Engineer: The target is a STAS-like domain-containing protein from Aeromonas, possibly just one domain of it, and the binder is a nanobody.

Target sequence: MKKKIAISELIGRNAISMASGNKLYNEMKYLINEDIHLVIDFTGVEYYASPFFNSSFGLLLKDISIERLKSHVTIDAMNDTGRSLLNLVIDNAITFYKNKDTITKIISDHQE

Starting nanobody: EVQLVESGGGLVQAGGSLRLSCVASGIKSNLENSAWYRQPPGNERDWVATIIYLLEILADSVKGRFTVSRDNAKNTLYLQMNSLEPEDTATYYCWDYKNKIWGQGTLVTVSS

Predicted starting complex, target first:
């Protein structure tokens, strides 16, 4: 089952702010938890910035694995700038949360 | 020093298939965040496909015909090209987002 999210309808032409990113985060989190595949369509988006991606895809990776992201998300019509920023944000998020998870497991394994 | 080496290009008739590979030589690169671009003769370099860890993004012009993938064990980026058309004729380049380097390219020629 698939559902399309038109970014331009959700936030307009500018994928630049934390607030806009949080709107996408809330949609993705809800639908992925319902096991629905998302088609995220960036048609009409002209401007991209890191705060948007950090507060959407980056934040999502706190609770949703990269494997679930792959199985539930298709991205359309993102330009080179968007793809570069998405790459940076996902790479940073995975590195950050992977390190945090490792430390948490070590602490949990040694607690009485 | 990291260098990317593409292979698998060649001459193929329209409707045919090719699989391109990209590996890092020298210092190991895992290509977890990487892309395929192509440059048709006399034209600018065009984006074809991106992989960000497991997340895969394809250009509209190749959806349904091309597949991008990465072999975790071999740290090799692949581009499976099916139903090739003369318009797919180009030099295909591998891009590593993490190291910000291009490969030397492999020529694909699709004859009618």
């Amino acid at each position: 089952m698939k559902k399309k999210i038109a970014i331009s309808e959700l936030i307009g032409r500018n994928a630049i702010s934390m607030a806009s990113g949080n709107k996408l985060y809330n949609e993705m989190k809800y639908l992925i938890n319902e096991d629905i595949h998302l088609v995220i369509d960036f048609t009409g988006v002209e401007y991209y910035a890191s705060p948007f991606f950090n507060s959407s895809f980056g934040l999502l990776l706190k609770d949703i694995s990269i494997e679930r992201l792959k199985s539930h998300v298709t991205i359309d019509a993102m330009n080179d700038t968007g793809r570069s920023l998405l790459n940076l944000v996902i790479d940073n998020a995975i590195t950050f949360y992977k390190n945090k998870d490792t430390i948490t497991k070590i602490i949990s394994d040694h607690q009485e | 020093e990291v260098q990317l080496v593409e292979s698998g290009g060649g001459l193929v008739q329209a409707g045919g298939s090719l699989r391109l590979s990209c590996v890092a030589s020298g210092i190991k690169s895992n290509l977890e965040n990487s892309a395929w671009y192509r440059q048709p003769p006399g034209n600018e370099r065009d984006w074809v496909a991106t992989i960000i860890y497991l997340l895969e993004i394809l250009a509209d012009s190749v959806k349904g015909r091309f597949t991008v993938s990465r072999d975790n064990a071999k740290n090799t980026l692949y581009l499976q090209m099916n139903s090739l058309e003369p318009e797919d004729t180009a030099t295909y380049y591998c891009w590593d987002y993490k190291n910000k380097i291009w490969g030397q390219g492999t020529l694909v020629t699709v004859s009618s």

Where is the site?

Analyst: It spans helical target residues, including I66, K70, R83, N87, I90, D91 and I94, and strand residues V73, I75 and D76. Numbering is sequential along each chain, without an antibody scheme. Every structure and effect here is computed, and none is confirmed by experiment.

Engineer: The starting design is the current lead, and the first trial changes its CDR2 with E56P. What is the predicted effect on binding?

Analyst: Decline, and a large one. Binder E56 forms a salt bridge with target K70, while the variant has no reliable placement. Proline removes the charge, but it also restricts the backbone, which may distort the loop.

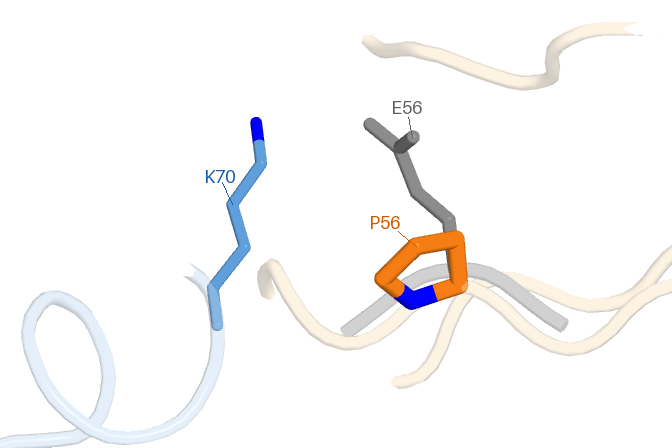
E56P beside target K70, with the old side chain gray, the new one orange and target residues blue. Throughout, dashed lines are the polar contacts of just the one model drawn; only those that persist from model to model count as bonds in the text.

Engineer: Is the nanobody predicted to bind worse than the current lead with I52M and L54W, both in CDR2?

Analyst: Yes, far worse. Binder I52 rests against target L86, N87 and I90, while binder L54 meets target I66, E67 and K70. With the longer methionine and bulky tryptophan, the binding position becomes uncertain. Crowding is plausible, but neither change can be singled out.

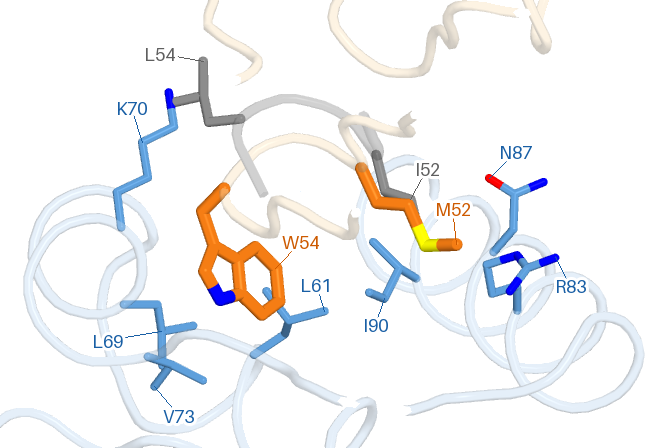
I52M and L54W among target residues including K70, V73, N87 and I90.

Engineer: What is the predicted verdict on N33F in CDR1: tighter, looser or the same?

Analyst: Much looser. Binder N33 hydrogen-bonds to target N87 and D91. Phenylalanine cannot make those bonds, and no dependable complex emerges, suggesting that a large nonpolar ring suits this polar patch poorly.

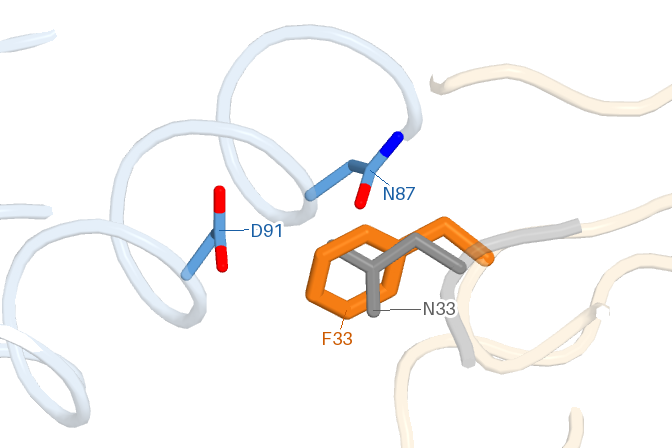
N33F with target N87 and D91.

Engineer: Does L54G sacrifice predicted binding strength?

Analyst: No, predicted strength improves, and this becomes the current lead. Binder L54 lies against target I66, E67 and K70, with a backbone hydrogen bond to K70, whereas glycine only grazes K70. Binder N33 also loses its hydrogen bond to target D91, and binder E56 its salt bridge. These losses don't explain a gain, though glycine's flexibility may let CDR2 settle more comfortably.

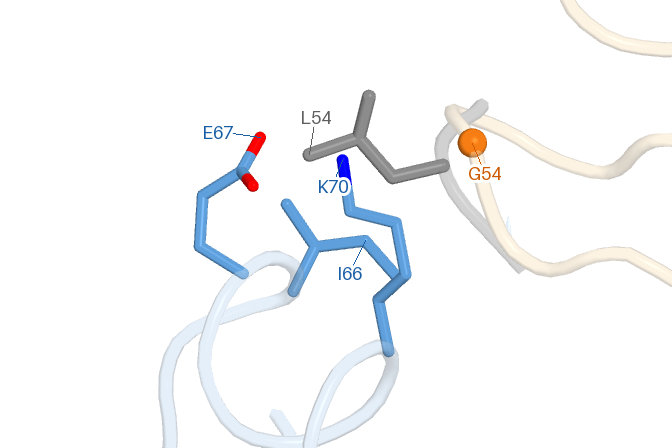
L54G near target I66, E67 and K70.

Engineer: How would you sum up the computed effect of T50V in CDR2?

Analyst: A steep decline. Binder T50 only brushes target R83 and N87, yet the valine variant cannot be placed with confidence. Valine swaps a hydroxyl for a methyl at similar size, so the hydroxyl may support the local structure.

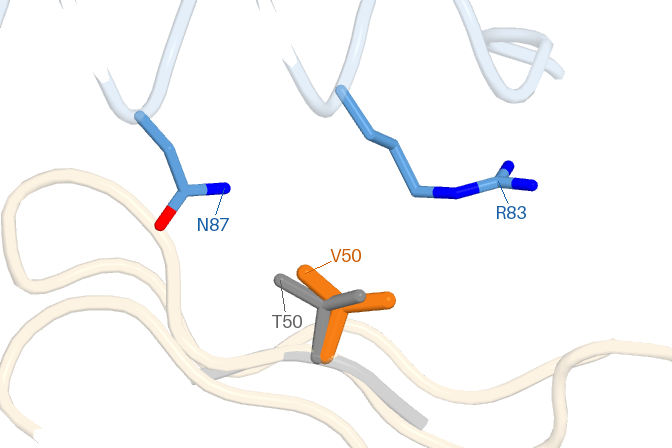
T50V near target R83 and N87.

Engineer: Is binding expected to be worse with T50P plus Y97W in CDR3?

Analyst: Yes, much worse, with no trustworthy binding arrangement. Binder Y97 sits against target S84 and N87, beside the light contacts of binder T50. Tryptophan could crowd that spot, or proline could disturb the backbone, and this trial cannot separate them.

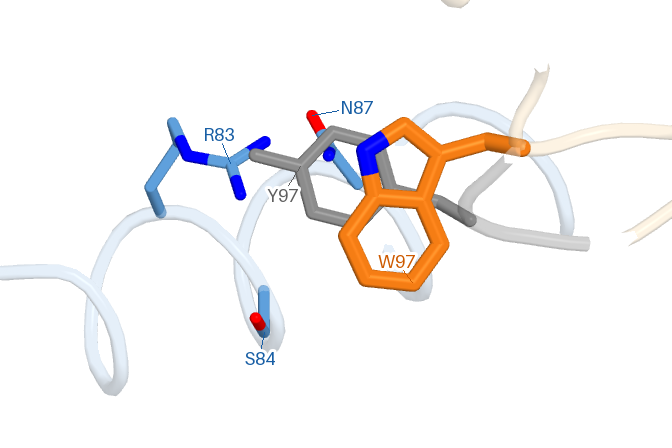
Y97W with target R83, S84 and N87.

Engineer: Do N33T and Y97D together come out tighter, looser or the same in the prediction?

Analyst: About the same, so the current lead stays. Binder N33 hydrogen-bonds to the side chain and backbone of target N87, while threonine simply rests against it. At binder position 97, aspartate gives up contact with target S84 but adds a hydrogen bond to N87. One change may offset the other, though neither is tested alone.

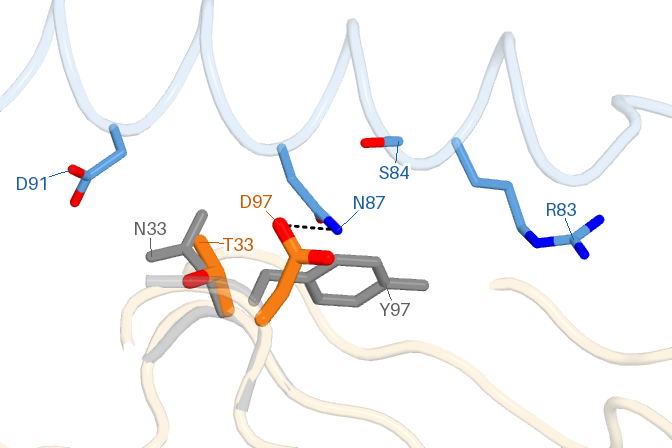
N33T and Y97D with target R83, S84, N87 and D91.

Engineer: Does G54D cost any predicted strength?

Analyst: Yes, predicted strength drops. Aspartate makes more contact with target K70 than glycine does, but brings a negative charge close to target E67. Repulsion, lost flexibility or both could be responsible.

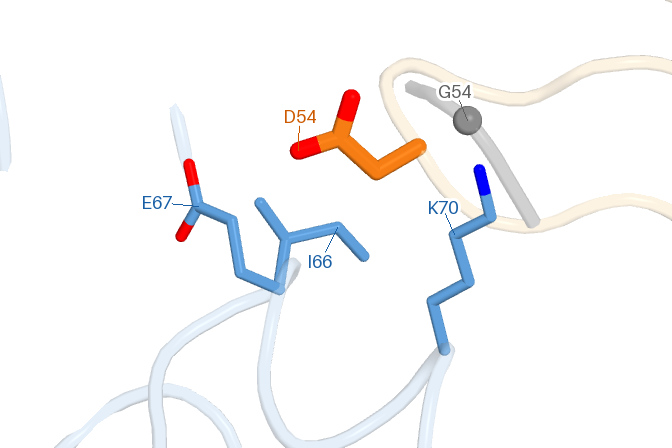
G54D near target I66, E67 and K70.

Engineer: In brief, what does L55D in CDR2 do to modelled binding?

Analyst: It causes a large decline, leaving the complex uncertain. Binder L55 lightly touches target K70, V73, I75 and I90. That neighborhood is mostly hydrophobic, so stripping water from a carboxylate there is probably costly.

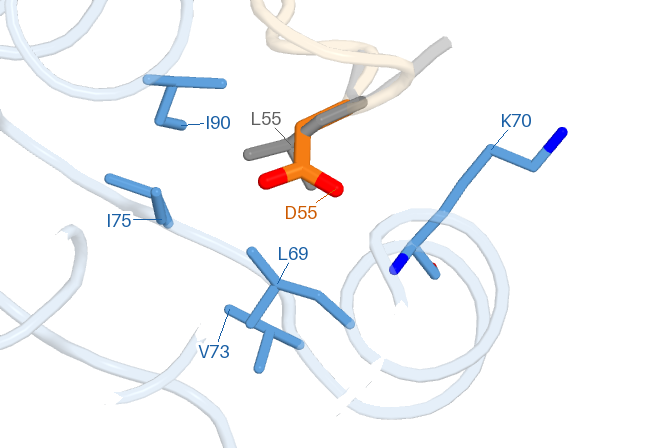
L55D among target L69, K70, V73, I75 and I90.

Engineer: With S34G in CDR1, is the predicted binding worse than the current lead's?

Analyst: No, it is predicted to bind better, and S34G joins L54G in the current lead. Neither serine nor glycine makes lasting contact with the target, and binder K98 loses its salt bridge to target D91. The contacts don't account for the gain, which may come from how CDR1 is shaped.

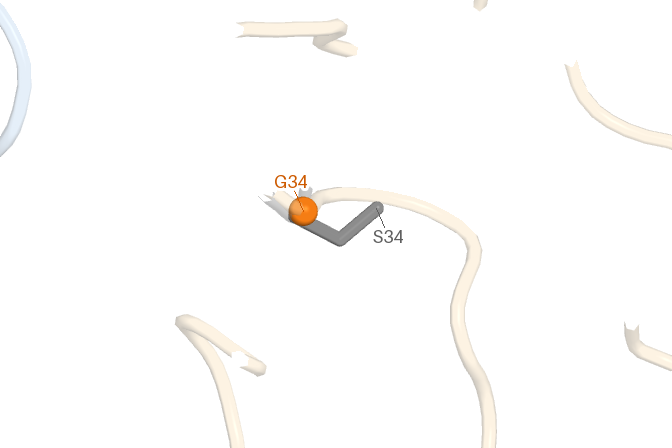
S34G, with no target residue close enough to be drawn.

Engineer: On this background, is E56P predicted to be tighter, looser or the same?

Analyst: Far looser, again without a reliable placement. Binder E56 now has no stable target contact to lose, which points toward proline's backbone constraint as the problem.

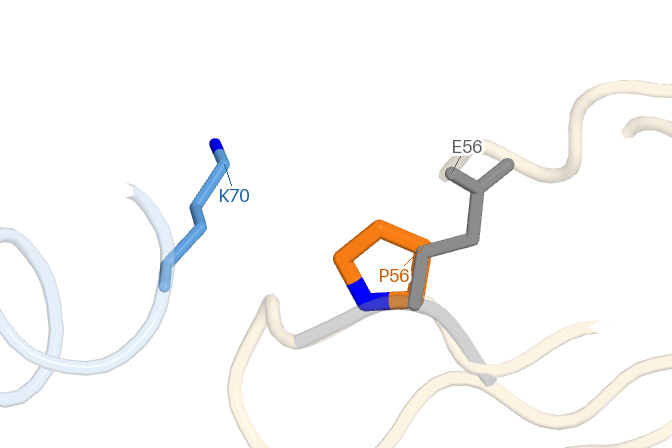
E56P near target K70.

Engineer: Does T50P by itself give up computed binding strength?

Analyst: Yes, computed strength falls sharply, and the binding position is unclear. Binder T50 merely skims target R83 here. Both valine and proline lack its hydroxyl, which fits a structural role for threonine without proving one.

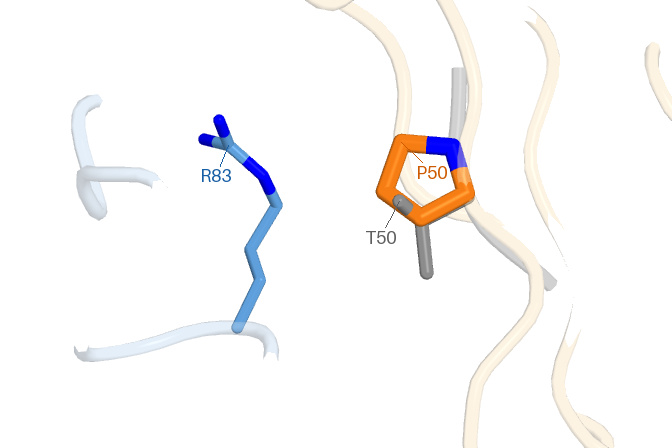
T50P near target R83.

Engineer: Give me a verdict on the predicted effect of E32R in CDR1 with L58Y in CDR2.

Analyst: Improvement, and both changes enter the current lead. Neither position holds a steady target contact before or after, so the contacts offer no explanation. Reversing the charge at binder position 32 could favor approach to acidic target D91, but neither change can be credited separately.

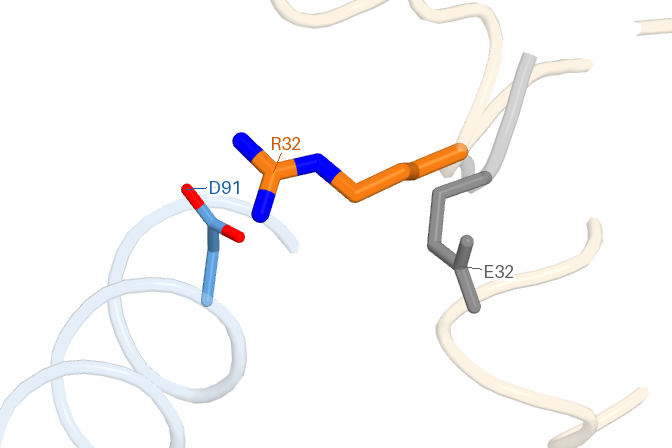
E32R and target D91.

Engineer: Is the nanobody expected to bind worse after Y53V in CDR2?

Analyst: Yes, far worse. Binder Y53 lies against target I66, D91 and I94 and hydrogen-bonds to D91. Valine keeps the two isoleucine contacts but loses D91. Elsewhere, binder L55 loses contact with target K70, while binder N33 gains packing against target N87. Tyrosine's reach and hydroxyl probably both matter.

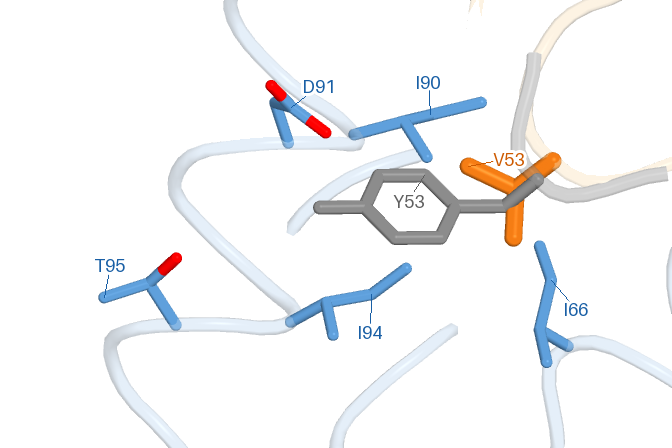
Y53V with target I66, I90, D91, I94 and T95.

Engineer: What is the modelled verdict on N33D: tighter, looser or unchanged?

Analyst: Much looser, with no dependable complex. Binder N33 hydrogen-bonds to target N87. Aspartate has almost the same shape, but its side chain cannot donate a hydrogen bond and carries a negative charge near target D91. This position seems to prefer something small, polar and neutral.

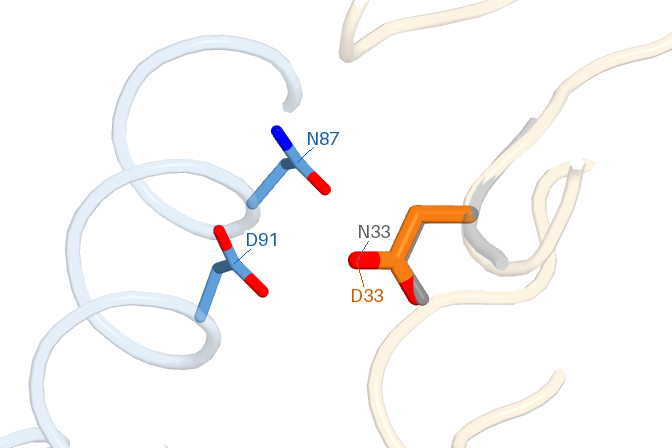
N33D with target N87 and D91.

Engineer: Does Y53L sacrifice predicted strength?

Analyst: Yes, a great deal of predicted strength is lost. Leucine contacts target I66, I90 and I94, but tyrosine's hydrogen bond to target D91 disappears, as does binder L55's contact with target K70. Hydrophobic packing alone appears insufficient.

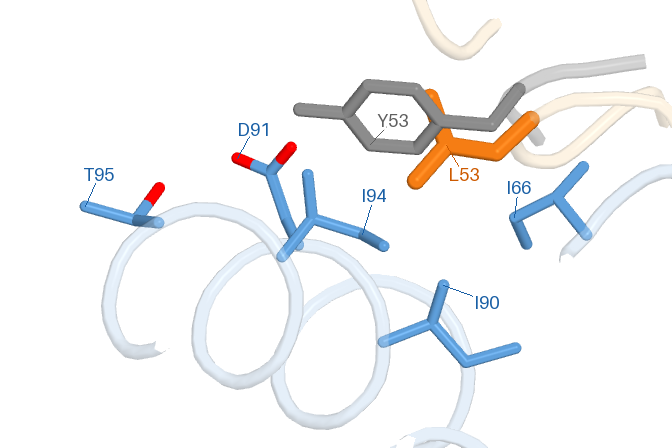
Y53L with target I66, I90, D91, I94 and T95.

Engineer: And, the computed effect of Y53T?

Analyst: Decline, a severe one, with no confident placement. Threonine has a hydroxyl, but is probably too short to reach target D91 while covering target I66 and I94 as tyrosine does.

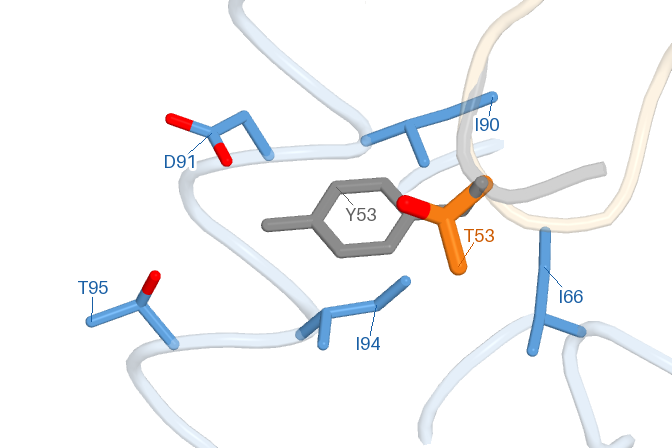
Y53T with target I66, I90, D91, I94 and T95.

Engineer: Which design is best overall?

Analyst: The one carrying E32R, S34G, L54G and L58Y. It is predicted to bind far better than the start, and its interface is modelled with confidence.

Final nanobody: EVQLVESGGGLVQAGGSLRLSCVASGIKSNLRNGAWYRQPPGNERDWVATIIYGLEIYADSVKGRFTVSRDNAKNTLYLQMNSLEPEDTATYYCWDYKNKIWGQGTLVTVSS

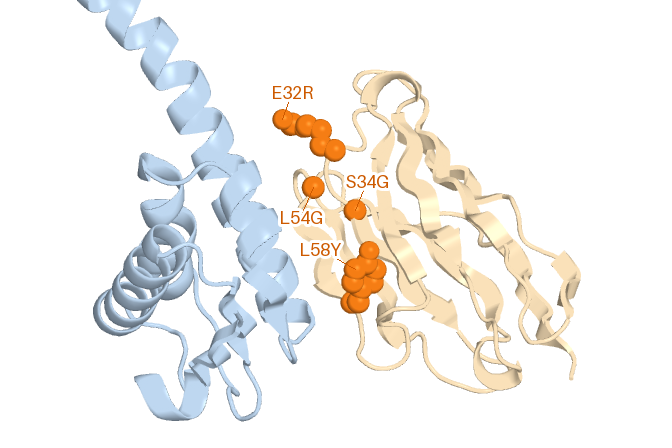
The whole final complex, with the target pale blue, the binder pale orange and side chains that differ from the start as orange spheres.

Engineer: So what does this target want from a binder?

Analyst: The predictions favor tyrosine at binder position 53, covering target I66 and I94 while hydrogen-bonding to D91. Around it they favor hydrophobic side chains: binder I52 against target L86, N87 and I90, binder L55 against target K70, and binder I57 against target I75. Target N87 appears to want a small polar partner, supplied by binder N33, with binder Y97 alongside.

The framework contributes too, though no trial tests it. Binder Y37 hydrogen-bonds to target D80, binder W47 rests on target R83, and binder K63 forms a salt bridge with target D76, which also has the like-charged binder D60 nearby.

The predicted gains come from positions with little or no final target contact: glycine at binder positions 34 and 54, and the R32 and Y58 pair. The predictions also favor keeping binder T50. In the binder, they argue against proline at 50 or 56, aspartate at 33, 54 or 55, a bulky ring at 33, and smaller side chains in place of Y53.